# Fitting a nanobody to the greasy helices of an SCP2 domain

Leucine, isoleucine and phenylalanine side chains offer no hydrogen bonds and no charges to pair with, so a binder must recognize them by shape. That is the problem on this bacterial SCP2 domain-containing protein, where a largely oily, helical patch is bordered by glutamines and short loops.

The target sequence: MTPDVIDTLITELGKSFKKGVFSAQATFYFQMGSHGATATVDGESSAFERGKTVESPDCTCQTSEEMFRKIWFEGYRPGLLDFIGGKIKTNNPLMLQQFLQAFGK

The starting nanobody: EVQLLESGGGLVQPGGSLRLSCAASGRLGSNYLMGWFRQAPGKGREFVATIRLSDGGTYYGDSVKGRFTISRDNSKNTAYLQMNSLRAEDTAVYYCAAIKLLPGSPWPLVEIAYWGQGTQVTVSS

Predicted structure:
Amino acid sequence: MTPDVIDTLITELGKSFKKGVFSAQATFYFQMGSHGATATVDGESSAFERGKTVESPDCTCQTSEEMFRKIWFEGYRPGLLDFIGGKIKTNNPLMLQQFLQAFGK
Amino acid sequence: EVQLLESGGGLVQPGGSLRLSCAASGRLGSNYLMGWFRQAPGKGREFVATIRLSDGGTYYGDSVKGRFTISRDNSKNTAYLQMNSLRAEDTAVYYCAAIKLLPGSPWPLVEIAYWGQGTQVTVSS
Repeated sequence: MTPDVIDTLITELGKSFKKGVFSAQATFYFQMGSHGATATVDGESSAFERGKTVESPDCTCQTSEEMFRKIWFEGYRPGLLDFIGGKIKTNNPLMLQQFLQAFGK
Repeated sequence: EVQLLESGGGLVQPGGSLRLSCAASGRLGSNYLMGWFRQAPGKGREFVATIRLSDGGTYYGDSVKGRFTISRDNSKNTAYLQMNSLRAEDTAVYYCAAIKLLPGSPWPLVEIAYWGQGTQVTVSS
């Protein structure tokens, strides 16, 4: 039985948000296999929605559902080849770095 | 600002060898890697090999490990890809890339700073 990673993401990730990391609103789309989640964050709050709810997110991050679970829930620390080899893809690595900082990762 | 110029592509028989070169027009910083990606007809761009400029550490895609060797000559701002035991499925346009490591993150985030124009490698009898 595989837990729904999006539901877990929505419920657990929101608890980790650090205020002040973002200075303006930013939108993120995380594609995890066949599923996705949209994050909208600013300096004070974060909100997560299932699916792609913003047409042109500021940052996208694409990985398999299995890879996302390993990183988020099993303590896997991505290596260089995960990015260079395309197992983890992003169009805005600087914003992804900011997201990681805001959520303690 | 920096241009990458690939050379060494061509037509080769299965089992043959080729050596690609990628010359950068200027010095890349120690926070860069140089490497190759390839794109076969009808497929997406696939990682091939990379070398970290700071320490010479090498990384290879699974499909080429053991057959291809990446190296560098920092005095010439040049990386080399020695391709041995070539197969038909290695046929592709090979693109040199300069890959920048982003500091300040626990994840080894990268961005491709520069792409070369590509060089055709064709493995055919």

Every structure and outcome here is computed, with a prediction rather than an experiment judging each variant. Numbering runs sequentially along each chain, without an antibody scheme. Swaps are always in the nanobody, and each variant is built on and compared with the best design so far.

At the start, the nanobody's CDR3 loop lies across the target's Phe83, Pro93 and Gln97. Framework residue Phe47 and CDR2 residue Tyr59 cover the target's Leu80, Leu81 and Ile84 between them.

## 1. Leu33Ile and Leu101Phe

The predicted effect is strongly negative. Leu33 in CDR1 and Leu101 in CDR3 only graze the target's Leu80, with Leu33 also near its Ile84. The variant has no reliable placement on the target, and such light contacts do not explain why.

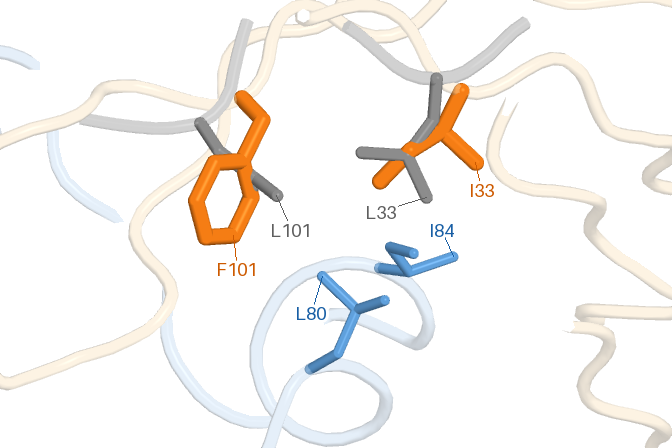
Leu33Ile and Leu101Phe near the target's Leu80 and Ile84, with old side chains gray, new ones orange and target residues blue. Here and below, any dashes link polar atoms that lie close in one sampled model; the description keeps to bonds found in a majority of the models.

## 2. Leu102Lys and Pro106Trp

These CDR3 swaps are predicted to weaken binding sharply, leaving the pose uncertain. Leu102 originally rests on the target's Pro93 and Leu94, unpromising neighbors for a charge. Pro106 makes a backbone hydrogen bond to the target's Arg77, which a bulky tryptophan might disturb.

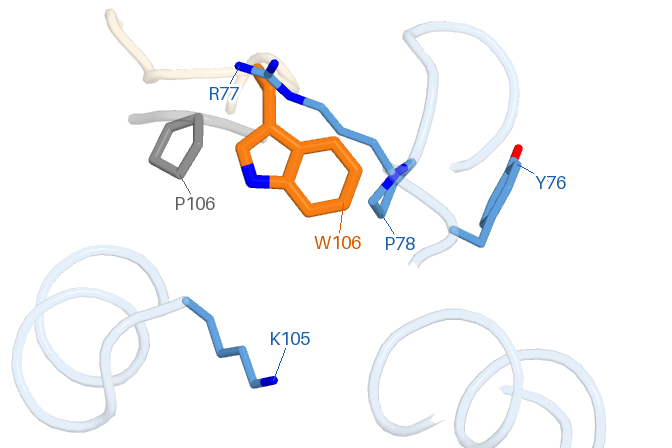
Pro106Trp laid onto the earlier design's pose, near the target's Tyr76, Arg77 and Pro78.

## 3. Pro106Ala and Trp107Phe

The pair is predicted to be harmless, with no real gain, so it is not kept. Ala106 retains the backbone bond to the target's Arg77. Phe107 no longer reaches the target's Ile71 but still covers its Pro78, Phe83 and Leu100, suggesting that a smaller ring suffices.

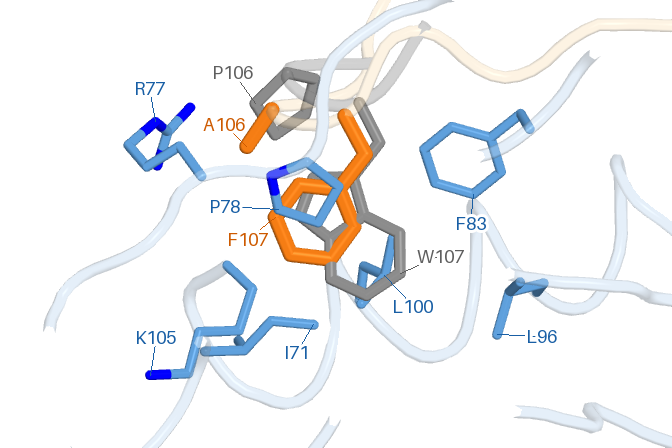
Trp107Phe and Pro106Ala beside the target's Ile71, Arg77, Pro78, Phe83 and Leu100.

## 4. Trp107Thr and Leu109Pro

This variant comes out far behind in the prediction, with no dependable pose. Trp107 and Leu109 both lean on the target's Phe83, and Leu109 also meets its Pro93 and Gln97. Threonine offers much less oily surface, while proline restricts the backbone, so either could be responsible.

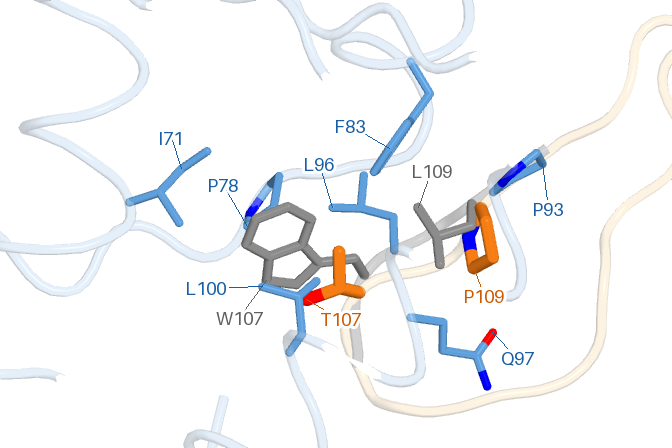
Trp107Thr and Leu109Pro near the target's Phe83, Pro93 and Gln97.

## 5. Leu33Asp and Pro108Phe

Together these are predicted to destabilize the complex badly, and no clear pose emerges. Pro108 nestles against the target's Pro78, Gly79, Leu80 and Phe83, where phenylalanine may not fit. Asp33 would also bring a charge near the target's greasy Leu80 and Ile84.

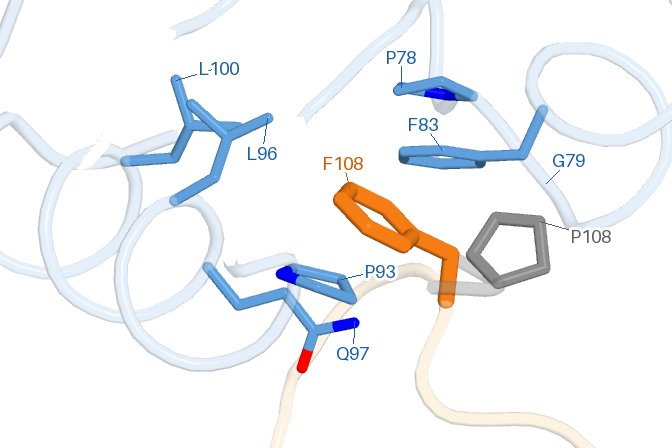
Pro108Phe near the target's Pro78, Gly79 and Phe83.

## 6. Ser105Gly and Val110Ala

The prediction marks these swaps as very harmful. Ser105 sits against the target's Gln97 and Val110 against its Ile84. Trimming both removes contact surface and may loosen CDR3, though the pose is too uncertain to tell.

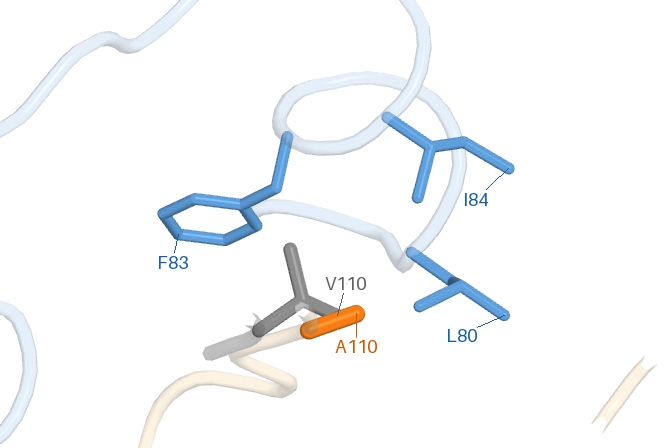
Val110Ala near the target's Leu80, Phe83 and Ile84.

## 7. Lys100Arg, Leu101Lys and Leu102Pro

The predicted effect is negative and large, with no settled pose. Lys100 has no lasting target contact and Leu101 very little, whereas Leu102 covers the target's Pro93 and Leu94. As in variant 2, losing that leucine is a plausible cause, but it is not tested alone.

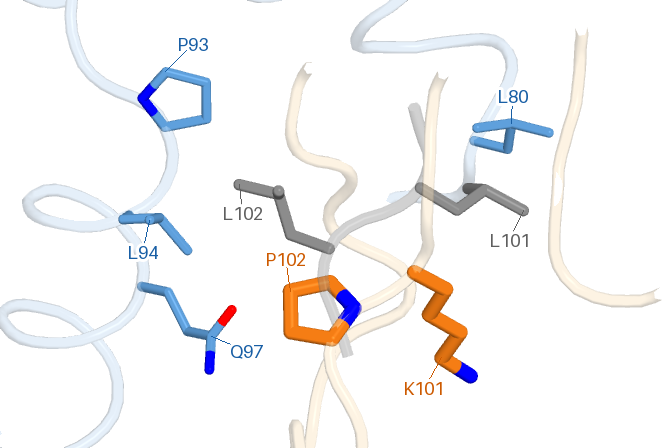
Leu102Pro and Leu101Lys near the target's Leu80, Pro93 and Leu94.

## 8. Leu101Gly, Pro108Ala and Leu109Gly

The trio is predicted to weaken binding severely and yields no trustworthy pose. All three side chains shrink, including the two that share the target's Phe83. The new glycines may also make the loop costlier to hold in one shape.

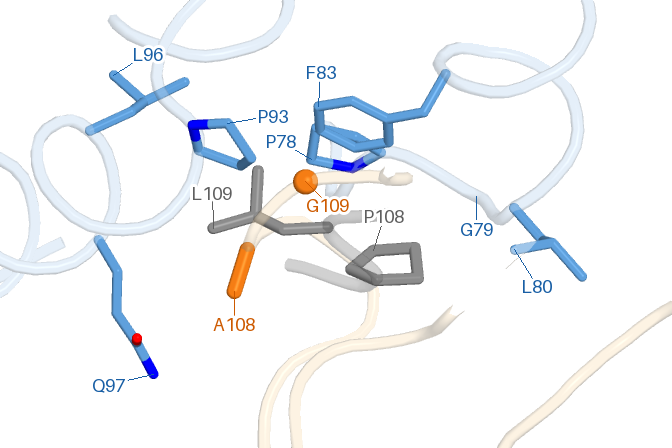
Pro108Ala and Leu109Gly laid onto the earlier design's pose, near the target's Pro78, Phe83 and Pro93.

## 9. Gly104Lys and Leu109Gly

In the prediction this pair falls far behind, without a convincing placement. Gly104 hydrogen-bonds through its backbone to the target's Gln97, in a shape that lysine might resist. Leu109's coverage of the target's Phe83 and Pro93 is also sacrificed, a likely cost shared with variants 4 and 8.

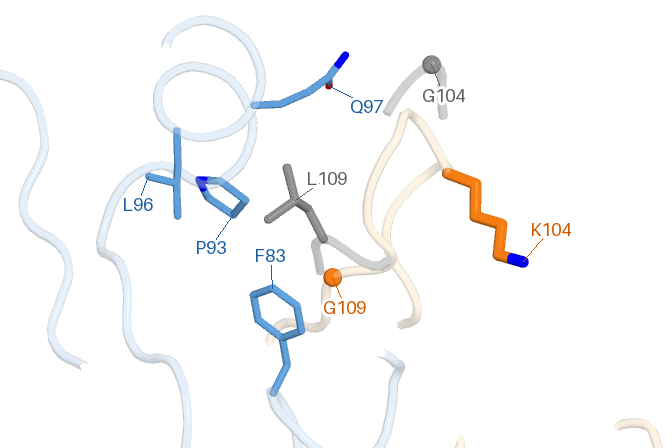
Leu109Gly and Gly104Lys near the target's Phe83, Pro93 and Gln97.

## 10. Leu33Ile, Tyr59Leu and Pro106Thr

The predicted effect is neutral, and the starting design stays. Leu59 keeps the target's Leu80 but releases its Leu81, while Ile33 settles against that same Leu80. Thr106 trades the bond to the target's Arg77 for one to the backbone of its Lys105, and Thr50 replaces Val110 against the target's Ile84.

Since Ile33 is tolerated here, Phe101 becomes the likelier culprit in variant 1.

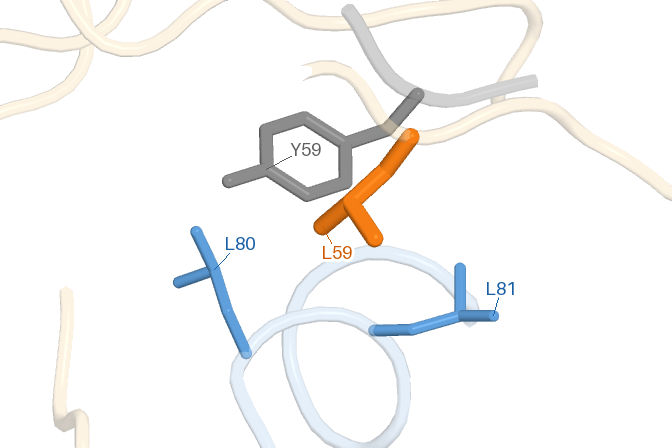
Tyr59Leu beside the target's Leu80 and Leu81.

## 11. Leu101Glu and Glu111Tyr

These CDR3 swaps are predicted to strengthen binding, and both are carried forward. Like their predecessors, Glu101 only brushes the target's Leu80 and Tyr111 its Pro93. Elsewhere, Gly104, Phe47 and Val110 lose contact with the target's Gln97, Gly85 and Ile84, respectively.

The contacts do not explain the gain, although an aromatic ring may suit a neighboring proline better than a carboxylate does.

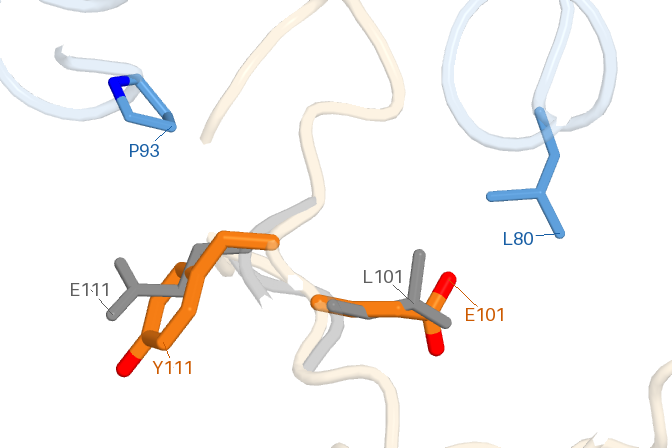
Glu111Tyr and Leu101Glu near the target's Pro93 and Leu80.

## 12. Trp107Met and Pro108Gly

This pair is predicted to be very harmful, and the pose becomes unreliable. Trp107 and Pro108 together cover the target's Pro78 and Phe83. Replacing both rings with flexible residues gives up surface and rigidity, which may matter in this particular sequence.

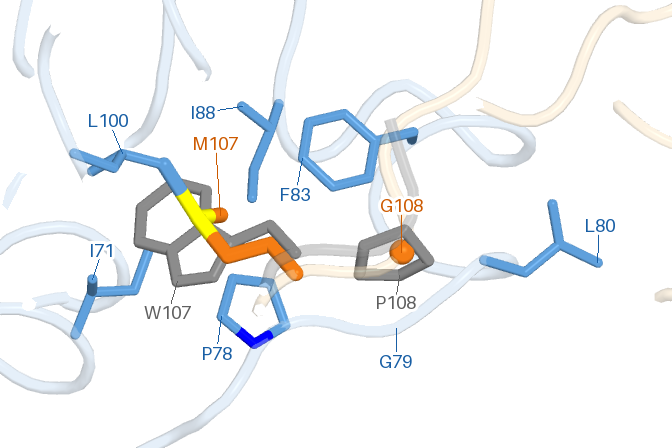
Trp107Met and Pro108Gly near the target's Pro78, Leu80 and Phe83.

## 13. Ser105Thr and Trp107Leu

Predicted binding weakens greatly, with no well-defined pose. Threonine adds a branch where Ser105 meets the target's Gln97, and leucine lacks the flat face that Trp107 presents to the target's Pro78 and Phe83. The two effects cannot be separated.

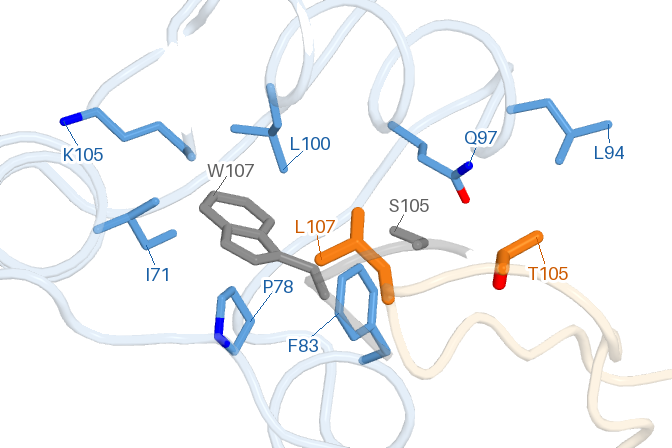
Trp107Leu and Ser105Thr near the target's Pro78, Phe83 and Gln97.

## 14. Gly29Ser, Trp107Met and Pro108Gly

This variant comes out ahead in the prediction and becomes the best design so far. Met107 and Gly108 only skim the surface around the target's Phe83. Meanwhile, Thr50 gains contact with the target's Ile84 and Leu102 with its Gln97, and Ser105 leaves that glutamine to make a backbone hydrogen bond to the target's Gln101.

Only Gly29Ser separates this variant from variant 12, so it makes the difference in this background. Yet position 29, in CDR1, has no steady target contact before or after. Serine might influence loop shape indirectly, but the contacts offer no explanation.

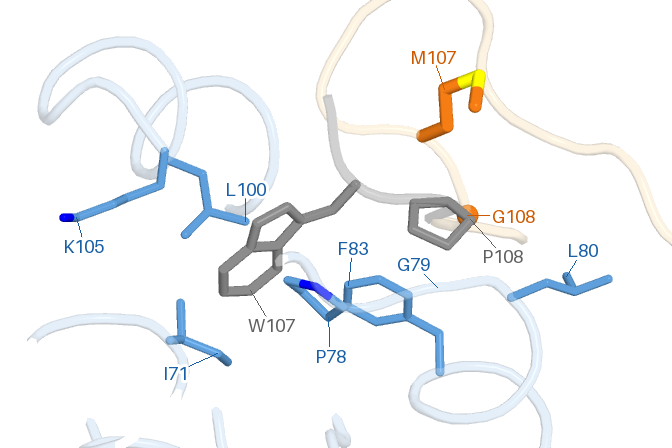
Pro108Gly and Trp107Met near the target's Pro78, Gly79, Leu80 and Phe83.

## 15. Glu101Gly and Ser105Leu

The swaps are predicted to destabilize the complex heavily, leaving no credible pose. Glu101 hardly meets the target's Leu80, but glycine could slacken the loop. Leucine might crowd the spot where Ser105's backbone bonds to the target's Gln101.

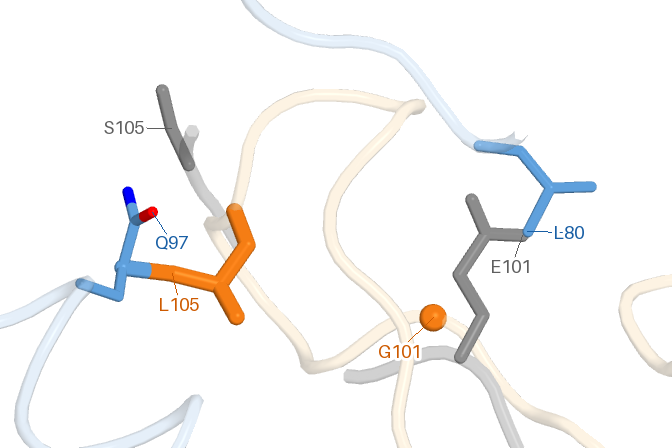
Ser105Leu and Glu101Gly near the target's Gln97 and Leu80.

## 16. Lys100Arg and Ala113Asp

The predicted effect is positive, and both swaps are kept. Neither CDR3 position holds a steady target contact before or after. Tyr111 now lies firmly against the target's Pro93, while Val110's on-and-off contact with the target's Ile84 is lost. Arginine and aspartate might brace the base of the loop by pairing their charges, but that is conjecture.

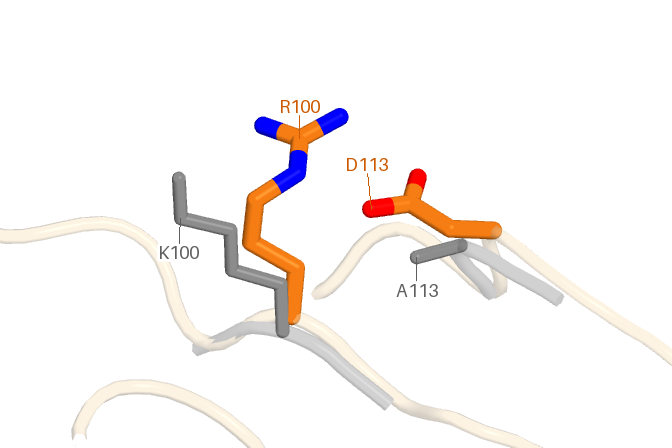
Lys100Arg and Ala113Asp, with no target residue close enough to be drawn.

## What this target wants from a binder

Variant 16 is the best design overall, far ahead of the start in the prediction and with a confidently modelled interface. It carries Gly29Ser, Lys100Arg, Leu101Glu, Trp107Met, Pro108Gly, Glu111Tyr and Ala113Asp.

Its sequence: EVQLLESGGGLVQPGGSLRLSCAASGRLSSNYLMGWFRQAPGKGREFVATIRLSDGGTYYGDSVKGRFTISRDNSKNTAYLQMNSLRAEDTAVYYCAAIRELPGSPMGLVYIDYWGQGTQVTVSS

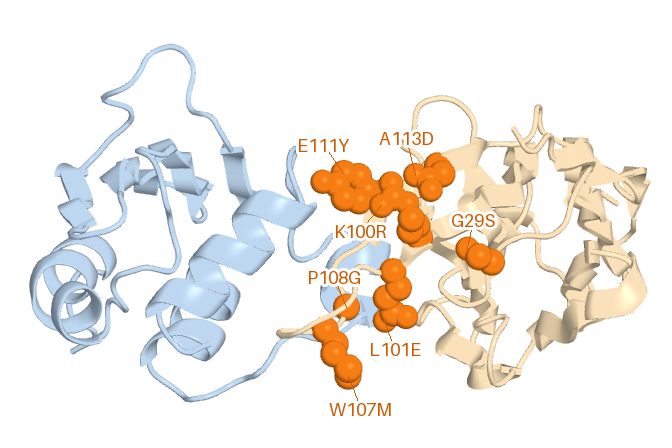
The final complex, with the target pale blue, the nanobody pale orange and side chains that differ from the start as orange spheres.

The predictions favor largely nonpolar cover for the target's Leu80, Leu81 and Ile84, supplied by the nanobody's Phe37, Phe47, Thr50, Tyr59 and Ile99. In CDR3, they favor leucine at 102, against the target's Pro93 and Leu94, and at 109, against its Phe83, Pro93 and Leu96. Tyr111 offers the target a ring beside Pro93 and a hydrogen bond to the backbone of Leu94.

The target's glutamines are met by the nanobody's backbone, with Pro103 and Pro106 bonding to Gln97 and Ser105 to Gln101. Charged replacements are best kept to peripheral nanobody positions such as 100, 101 and 113.

The predictions discourage replacing the nanobody's Leu102, Ser105 or Leu109. Every variant that does so falls far behind, though always with other swaps present. Position 107 depends on context: an aromatic ring is favored in the earlier designs, and methionine fares well only alongside Gly108 and Ser29.